# An antibody Fv against an archaeal MIP18 family-like protein

The target was a MIP18 family-like domain-containing protein from Archaea.

Target sequence: MTTLEDEVFSRLRSIRDPVSGAPAIPLLLTVNVQDLGDGLVRIVISPRDPYSPTLLSYAEAVKSVALKVAGVKKILIECRNHVMADLINMRLNQGP

Starting Fv: VH: EVKLQESGPGLVAPSQSLSITCTVSGFSLTSYFVNWVRQPPGKGLEWLGMISKDGNSFYNSALKSRLSISKDNSKSQVFLKMNSLQTDDTARYYCARVEGKSGPPSMDYWGQGTSVTVSS VL: DIELTQSPASLAVSLGQRATISCRASKSLLLFGDYLLFWYQQKPGQPPKLLIYLASNRASGVPDRFWGSGSGTDFTLNIHPVEEEDAATYYCQHHYSSPLTFGAGTKLEIK

Here is the predicted structure of the unmutated complex.
């Protein structure tokens, strides 16, 4: 019944805006989760504000939370629709 | 050589719709965001919205209900449509490239702009 | 919305002197160690031209006599020495968050 994609997405909904306490997904950003098999999961993030000053911080939280899900071995993460996406993606993909 | 050029109708009656085309060369629309900015005669600049390299559009909330931004990557064209024009929509309309690929974002290249007058 | 307040609204400067234009933001523009504040020059009948990005960096082809400074909420554009071709309106602008906003402009005249 529950797929790895569903499990990851469910866990990501726990991420909150620390100021308002409201769910960050979908209010501040949207995510698409794709299971590529063998523990490899791809996550694409898109902010509601293409200039969002907080996108990197939320993307780091997404990566961290997703890696804790049982069955996940590696995250491929990509931010889109942000004017600094290339810089943000470089920082997100520096480590394992 | 990076170039942007706007073309539009010039004169539009109130309550009608505006359509402007921004034609670009020297770069790919799949690699850069494009902003739309307008300037009423003798006044300052107002950001209207943008389209991402992935084709998603974002708008100034004050104008969102009247604006539509889209593009055709294969034709190197970005489109601005605005509905329900009023006389205070009279302005020069610009498209501008957003440079963020090799550094922090800026509007580094602008078109010449196209003048739009809303008058009966 | 972030408000950018430019001063003065107009400025008349003699050839060879220094022009100083101020821009104050309603909140800090600091992000990732950079101030997301930009300066544009606009001559009559022309589109705006990028002069300064990230508060203090000259855009490609901009002469050394233009320089920007500032931090937090307070920024300046300096032109020294002022030349005849510098007669224009200058705008500050931010990329910190949507909506993007511009200052009201400062008109520089050569006297």
């Amino acid at each position: 019944m529950t797929t790895l994609e569903d499990e990851v997405f469910s866990r990501l909904r726990s991420i909150r805006d620390p100021v308002s306490g409201a769910p960050a997904i979908p209010l501040l950003l949207t995510v698409n989760v794709q299971d590529l098999g063998d523990g490899l999961v791809r996550i694409v993030i898109s902010p509601r504000d293409p200039y969002s000053p907080t996108l990197l911080s939320y993307a780091e939280a997404v990566k961290s939370v997703a890696l804790k899900v049982a069955g996940v071995k590696k995250i491929l993460i990509e931010c889109r629709n942000h004017v600094m996406a290339d810089l943000i993606n470089m920082r997100l993909n520096q480590g394992p | 050589e990076v170039k942007l050029q706007e073309s539009g109708p010039g004169l539009v009656a109130p309550s009608q719709s505006l359509s402007i085309t921004c034609t670009v060369s020297g770069f790919s629309l799949t690699s850069y965001f494009v902003n739309w900015v307008r300037q009423p005669p003798g006044k300052g600049l107002e950001w209207l919205g943008m389209i991402s390299k992935d084709g998603n559009s974002f708008y100034n909330s004050a104008l969102k209900s009247r604006l539509s931004i889209s593009k055709d990557n294969s034709k190197s064209q970005v489109f601005l449509k605005m509905n329900s024009l009023q006389t205070d929509d009279t302005a020069r309309y610009y498209c501008a490239r957003v440079e963020g690929k090799s550094g922090p974002p800026s509007m580094d290249y602008w078109g010449q702009g196209t003048s739009v007058t809303v008058s009966s | 919305d972030i408000e950018l307040t430019q001063s003065p609204a107009s400025l008349a400067v003699s050839l060879g002197q220094r022009a100083t234009i101020s821009c104050r933001a309603s909140k800090s523009l600091l992000l990732f160690g950079d101030y997301l504040l930009f300066w544009y020059q606009q001559k009559p009948g022309q589109p705006p031209k990028l002069l300064i990005y990230l508060a203090s960096n000259r855009a490609s082809g901009v002469p050394d006599r233009f320089w920007g400074s500032g931090s937090g909420t307070d920024f300046t554009l300096n032109i020294h020495p002022v030349e005849e071709e510098d007669a224009a309106t200058y705008y500050c602008q931010h990329h910190y968050s949507s909506p993007l906003t511009f200052g009201a402009g400062t008109k520089l005249e050569i006297k």

Binding was never measured, and every structure and effect described here came from a structure prediction model.

## CDR-H2 and the light-chain loops

The first substitution, HC D54G, was predicted to impair binding (HC and LC are the antibody's heavy and light chains, each numbered sequentially). This CDR-H2 aspartate had only grazed target R80 and N81, yet the glycine variant could not be placed reliably. Such marginal contacts explained little, though glycine may have loosened the loop. The starting design remained the parent.

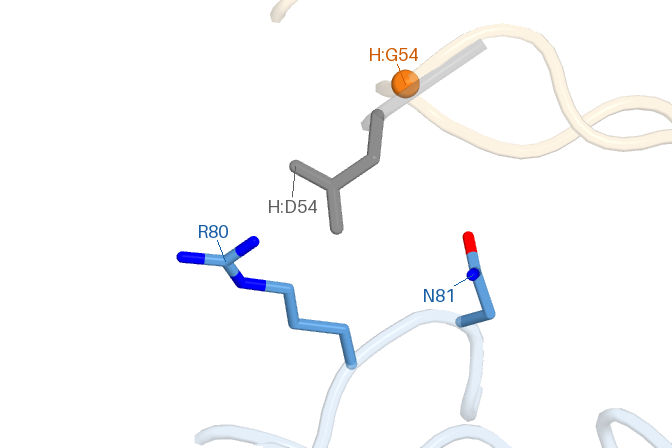
HC D54G near target R80 and N81, with the old side chain in gray, the new one in orange and target residues in blue. These views use one predicted model apiece and draw its polar contacts as dashes; some don't hold up in repeat predictions, and the text doesn't count them.

LC Y96V, in CDR-L3, was disfavored by the calculation. The tyrosine had rested against target P53, a common pairing of an aromatic face with a proline ring. Valine left the binding mode uncertain, perhaps because a short, branched side chain could not cover the same surface.

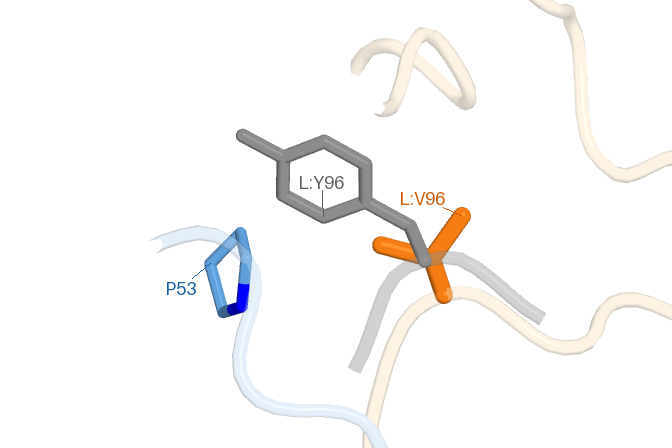
LC Y96V beside target P53.

LC F32K, in CDR-L1, left predicted binding essentially unchanged and was not kept. The phenylalanine had packed against target L56 and M84, whereas the lysine merely brushed target L56 and S57. Losing hydrophobic packing would ordinarily carry a cost, and the contacts did not explain this tolerance.

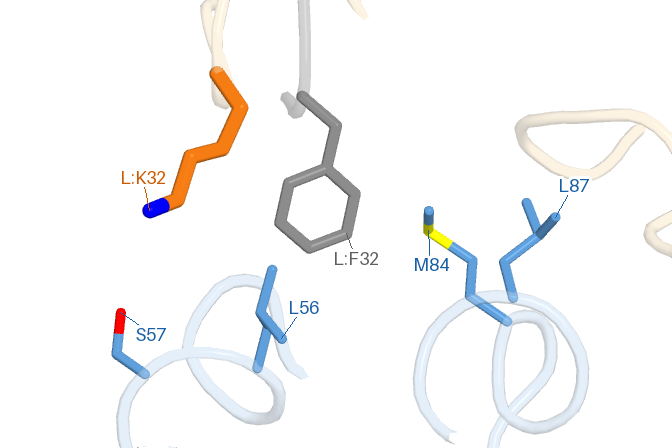
LC F32K with target L56, S57, M84 and L87.

LC Y96F was predicted to destabilize the complex. Phenylalanine retained the ring that had met target P53 and lacked only the hydroxyl, but the model reached no dependable arrangement. An aromatic ring alone was apparently insufficient, although the hydroxyl had shown no hydrogen bond to the target that would account for the difference.

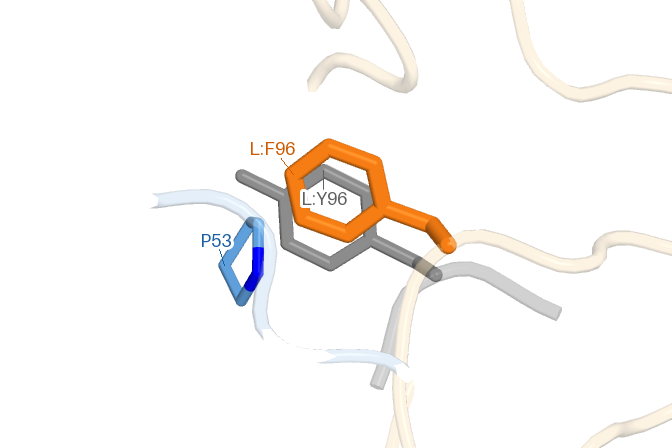
LC Y96F next to target P53.

The calculation disfavored HC F58Y, in CDR-H2. The parent's phenylalanine lay against target R48, P50 and N81, and adding a hydroxyl made the docking uncertain. The extra polar group may have lacked either room or a hydrogen-bonding partner there.

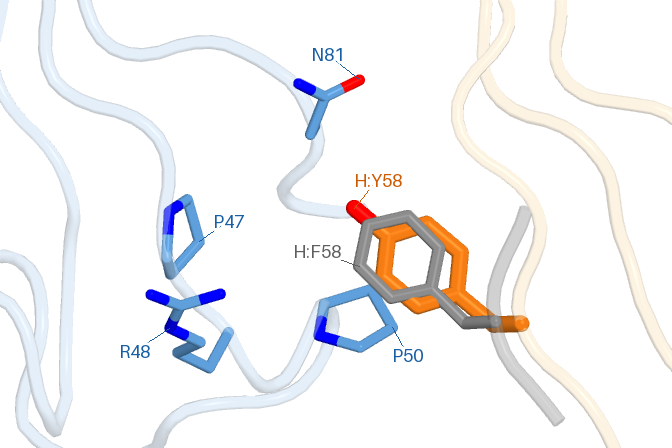
HC F58Y with target P47, R48, P50 and N81.

LC S97D was predicted to impair binding. This CDR-L3 serine had made only glancing contact with target D49, Y51 and P53. The variant gave no trustworthy structure to inspect, but repulsion between the new carboxylate and target D49 was a plausible cause.

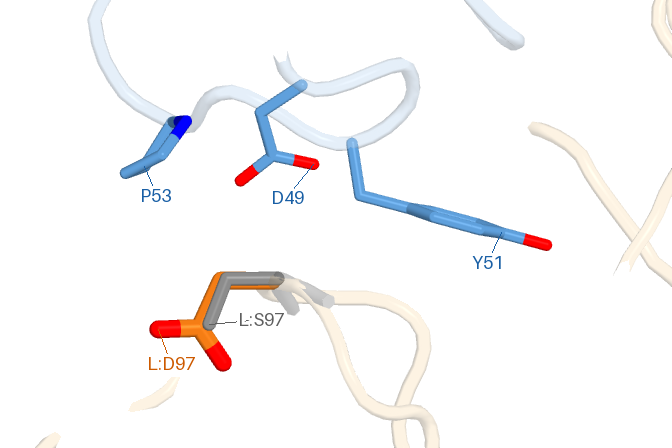
LC S97D near target D49, Y51 and P53.

One position along, LC S98N was predicted to destabilize the complex. Serine had hydrogen-bonded to target D49, in part through the backbone, and with asparagine the Fv had no well-defined placement. Hydrogen bonds depend closely on distance and angle, so the longer amide may have upset a geometry that suited serine.

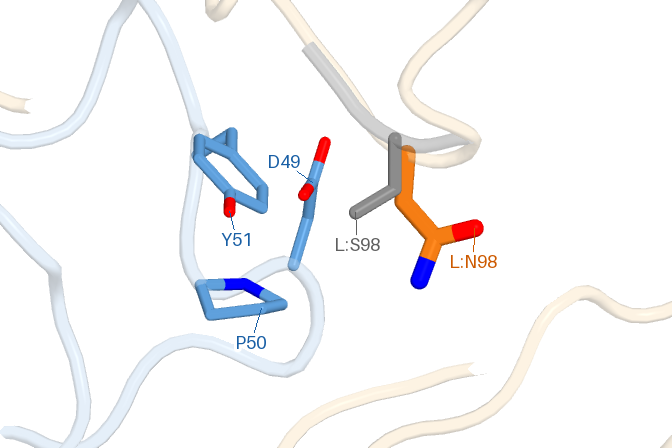
LC S98N with target D49, P50 and Y51.

Back in CDR-H2, HC S52Y was disfavored by the calculation. The serine had sat against target N81 and hydrogen-bonded to it. Tyrosine carries its hydroxyl at the far end of a bulky ring, so crowding was a likely reason that no convincing complex emerged.

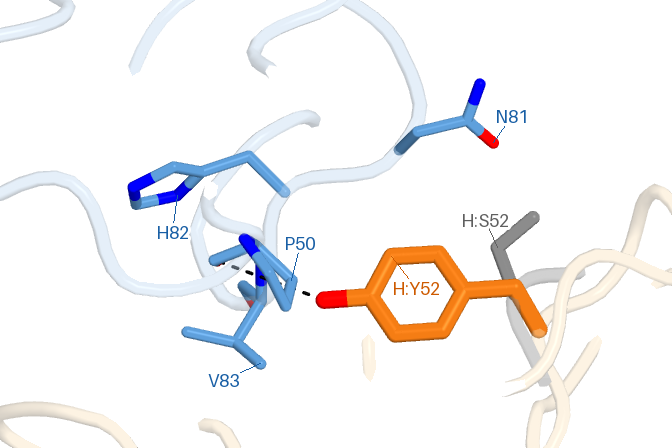
HC S52Y with target P50, N81, H82 and V83.

HC F58G was predicted to impair binding. Glycine removed the whole side chain that had covered target R48, P50 and N81, and the model could no longer position the partners with confidence. Both lost packing and a more flexible backbone could have contributed.

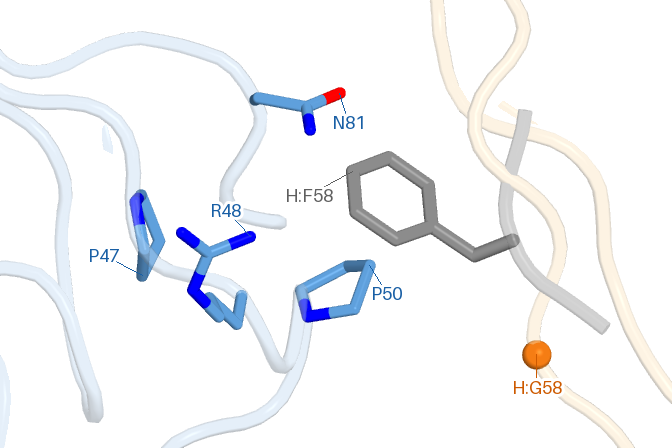
HC F58G near target P47, R48, P50 and N81.

The calculation also disfavored LC L31I, in CDR-L1. Leucine had leaned on target P53, while its isomer left the docking unresolved. With size and hydrophobicity nearly unchanged, the result pointed to shape, since isoleucine branches closer to the backbone. The parent was still the starting design.

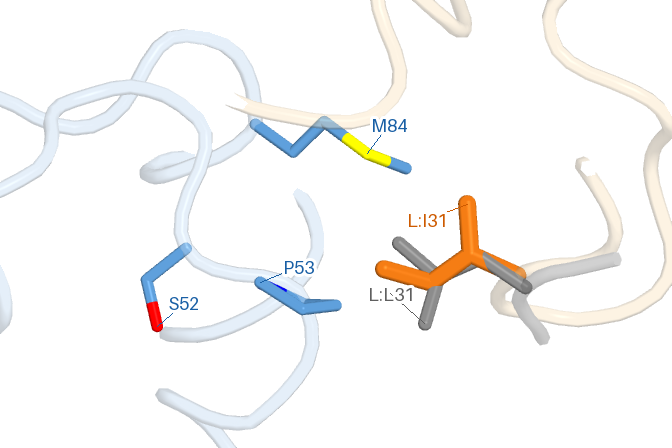
LC L31I with target S52, P53 and M84.

## CDR-H3 and CDR-H2

HC P104Y was predicted to improve binding, and this variant became the parent. The CDR-H3 proline had made no consistent contact with the target, whereas tyrosine reached target M84 and the helical residue L87. An aromatic ring suits such nonpolar side chains, so the added packing probably helped, although releasing proline's backbone constraint may also have mattered.

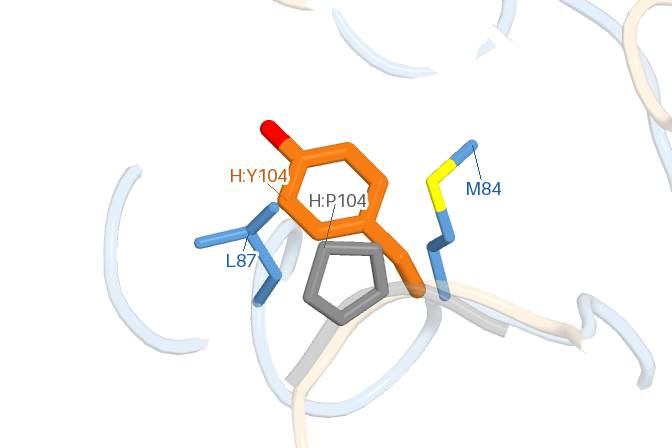
HC P104Y beside target M84 and L87.

On this new parent, HC F58A was predicted to destabilize the complex and was dropped. Where the ring had engaged target R48, P50 and N81, alanine only skimmed P50. HC D54 gained packing against target N81, but LC S98 lost its backbone hydrogen bond to target D49. Together with the tyrosine and glycine variants, this suggested a site fitted to a large ring without a polar tip.

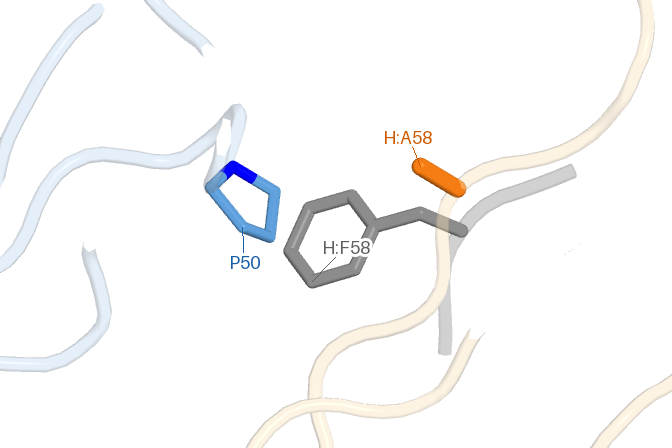
HC F58A near target P50, with the parent superimposed on the variant's pose.

## CDR-L3 and the heavy-chain loops

LC H95S was strongly favored by the calculation and was carried forward alongside HC P104Y. Histidine and serine both packed against target Y51 from CDR-L3, and elsewhere HC Y104 lost its packing against target L87. The contacts therefore did not explain so large a gain. One possibility was that the smaller residue let target Y51 settle more comfortably between the two antibody chains.

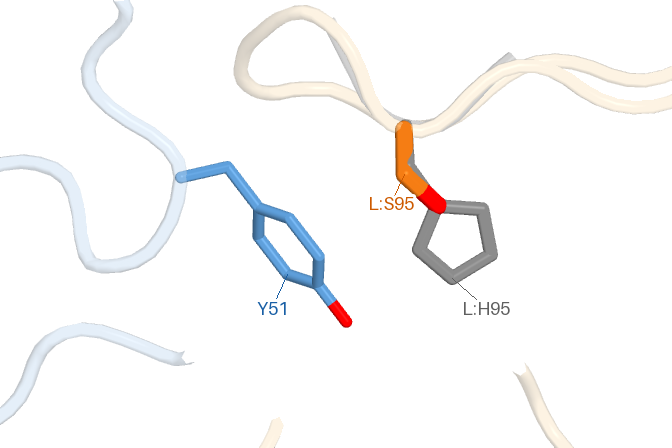
LC H95S beside target Y51.

LC Y96R was predicted to impair binding severely. Arginine still lay against target P53, as tyrosine had, but a flexible, charged side chain was presumably a poor partner for the nonpolar ring. With valine and phenylalanine also disfavored on the starting design, the position seemed to prefer tyrosine's particular combination of shape and polarity.

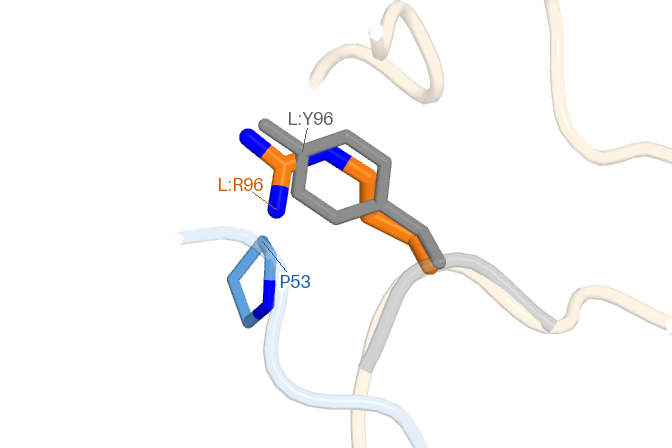
LC Y96R next to target P53.

HC S102G was about neutral in the calculation, so the parent kept its serine. Neither residue made lasting contact with the target, consistent with this CDR-H3 position contributing little to the interface.

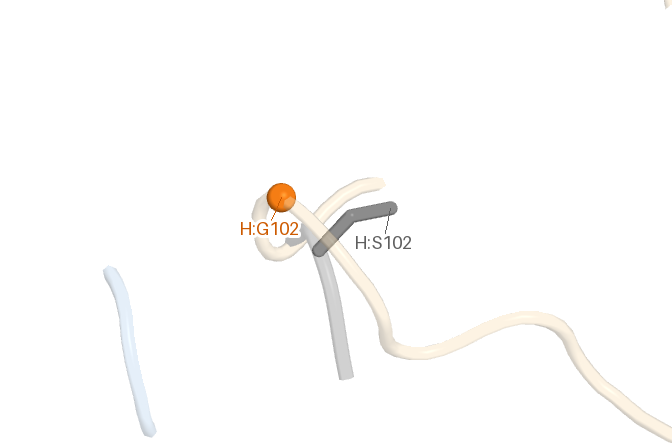
HC S102G, with no target residue near enough to be drawn.

HC F33K, in CDR-H1, was predicted to destabilize the complex greatly and was set aside. The phenylalanine had spread across target N81, H82 and V83, and the lysine variant yielded no reliable binding mode. It probably both removed a broad packing surface and put a charge where water had limited access.

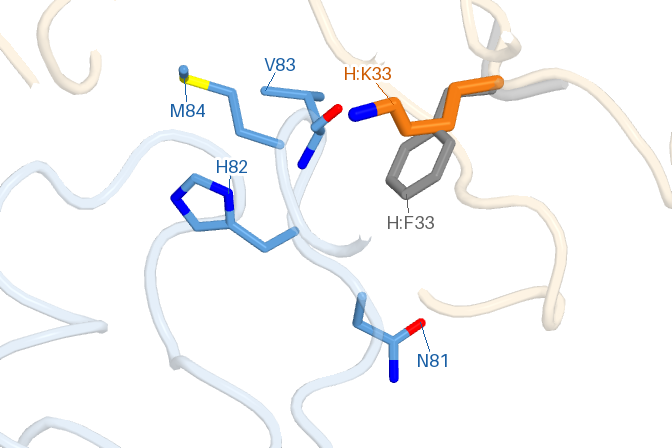
HC F33K with target N81, H82, V83 and M84, the variant superimposed on the parent's pose.

LC L100P was predicted to stabilize the complex and was added to the parent. Proline preserved the packing that this CDR-L3 leucine had made with target Y51. Meanwhile HC F58 no longer packed against target R48, and LC S98 gave up a hydrogen bond to target D49 while keeping the backbone one. These losses could not account for a gain; proline may instead have held the loop in a suitable shape.

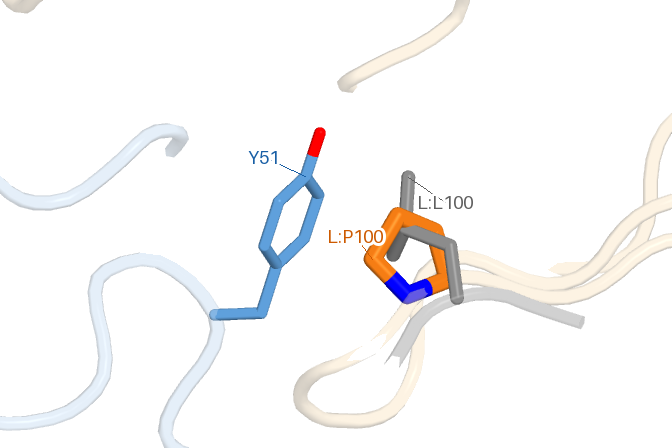
LC L100P beside target Y51.

At the same position, LC P100N was strongly disfavored by the calculation, and proline stayed. Asparagine kept the packing against target Y51 and added a hydrogen bond to it. HC F58 regained target R48 and LC S98 recovered its hydrogen bond to target D49, but the salt bridge from HC K53 to target D86 disappeared. That loss, a looser loop or the cost of burying an amide may have outweighed the new contacts.

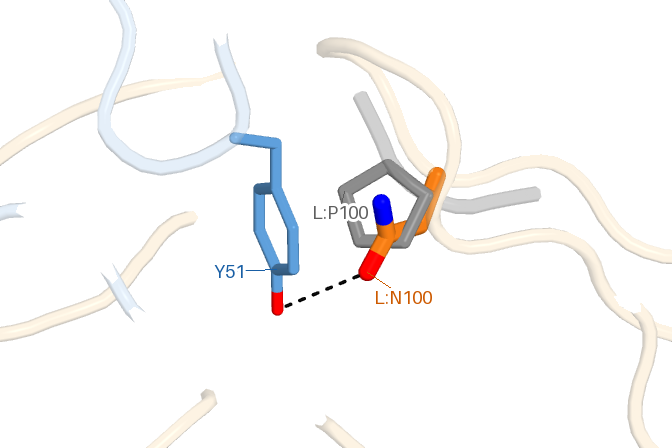
LC P100N next to target Y51.

## The whole interface

The best design combined HC P104Y, LC H95S and LC L100P. It was strongly favored over the starting Fv by the calculation, and its interface was modelled with confidence.

Final Fv: VH: EVKLQESGPGLVAPSQSLSITCTVSGFSLTSYFVNWVRQPPGKGLEWLGMISKDGNSFYNSALKSRLSISKDNSKSQVFLKMNSLQTDDTARYYCARVEGKSGYPSMDYWGQGTSVTVSS VL: DIELTQSPASLAVSLGQRATISCRASKSLLLFGDYLLFWYQQKPGQPPKLLIYLASNRASGVPDRFWGSGSGTDFTLNIHPVEEEDAATYYCQHSYSSPPTFGAGTKLEIK

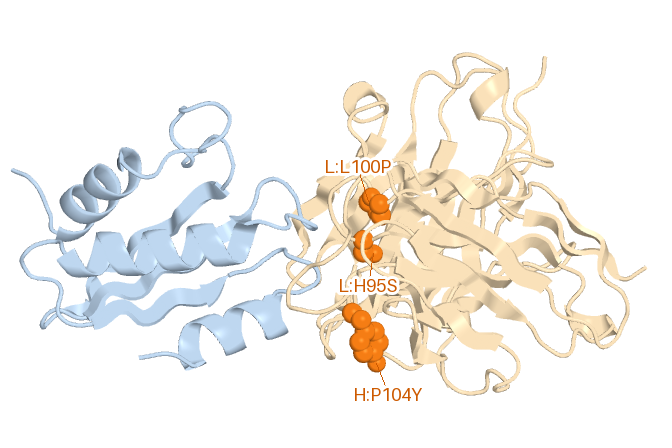
The final complex, with the target in pale blue, the Fv in pale orange and side chains that differ from the start as orange spheres.

The predictions favored a binder that gripped the target loops at D49 to P53 and N81 to M84. Target Y51 hydrogen-bonded to HC N35 and was surrounded by HC W47, HC M50 and LC S95, S98 and P100. Compact residues did best here, namely serine at LC 95 and proline at LC 100. Target P53 was best served by leucine at LC 31 and tyrosine at LC 96, and target D49 by small, neutral serines at LC 97 and 98.

Around target N81, the predictions favored phenylalanines at HC 33 and 58 and a small hydrogen-bonding residue at HC 52. HC N56 also hydrogen-bonded to target N81, while HC K53 paired with target D86. Tyrosine was preferred to proline at HC 104, though its packing did not persist in the final model. LC F32 ended up covering target L56, M84, L87, I88 and R91, despite the earlier tolerance of lysine there.

The calculations argued against introducing charge at HC 33, LC 96 or LC 97, bulk at HC 52, glycine at HC 54, a small residue at HC 58 or an amide at LC 98 or 100. Even conservative substitutions beside target P50 and P53 were disfavored, suggesting that predicted binding depended more on close fit than on simply adding contacts.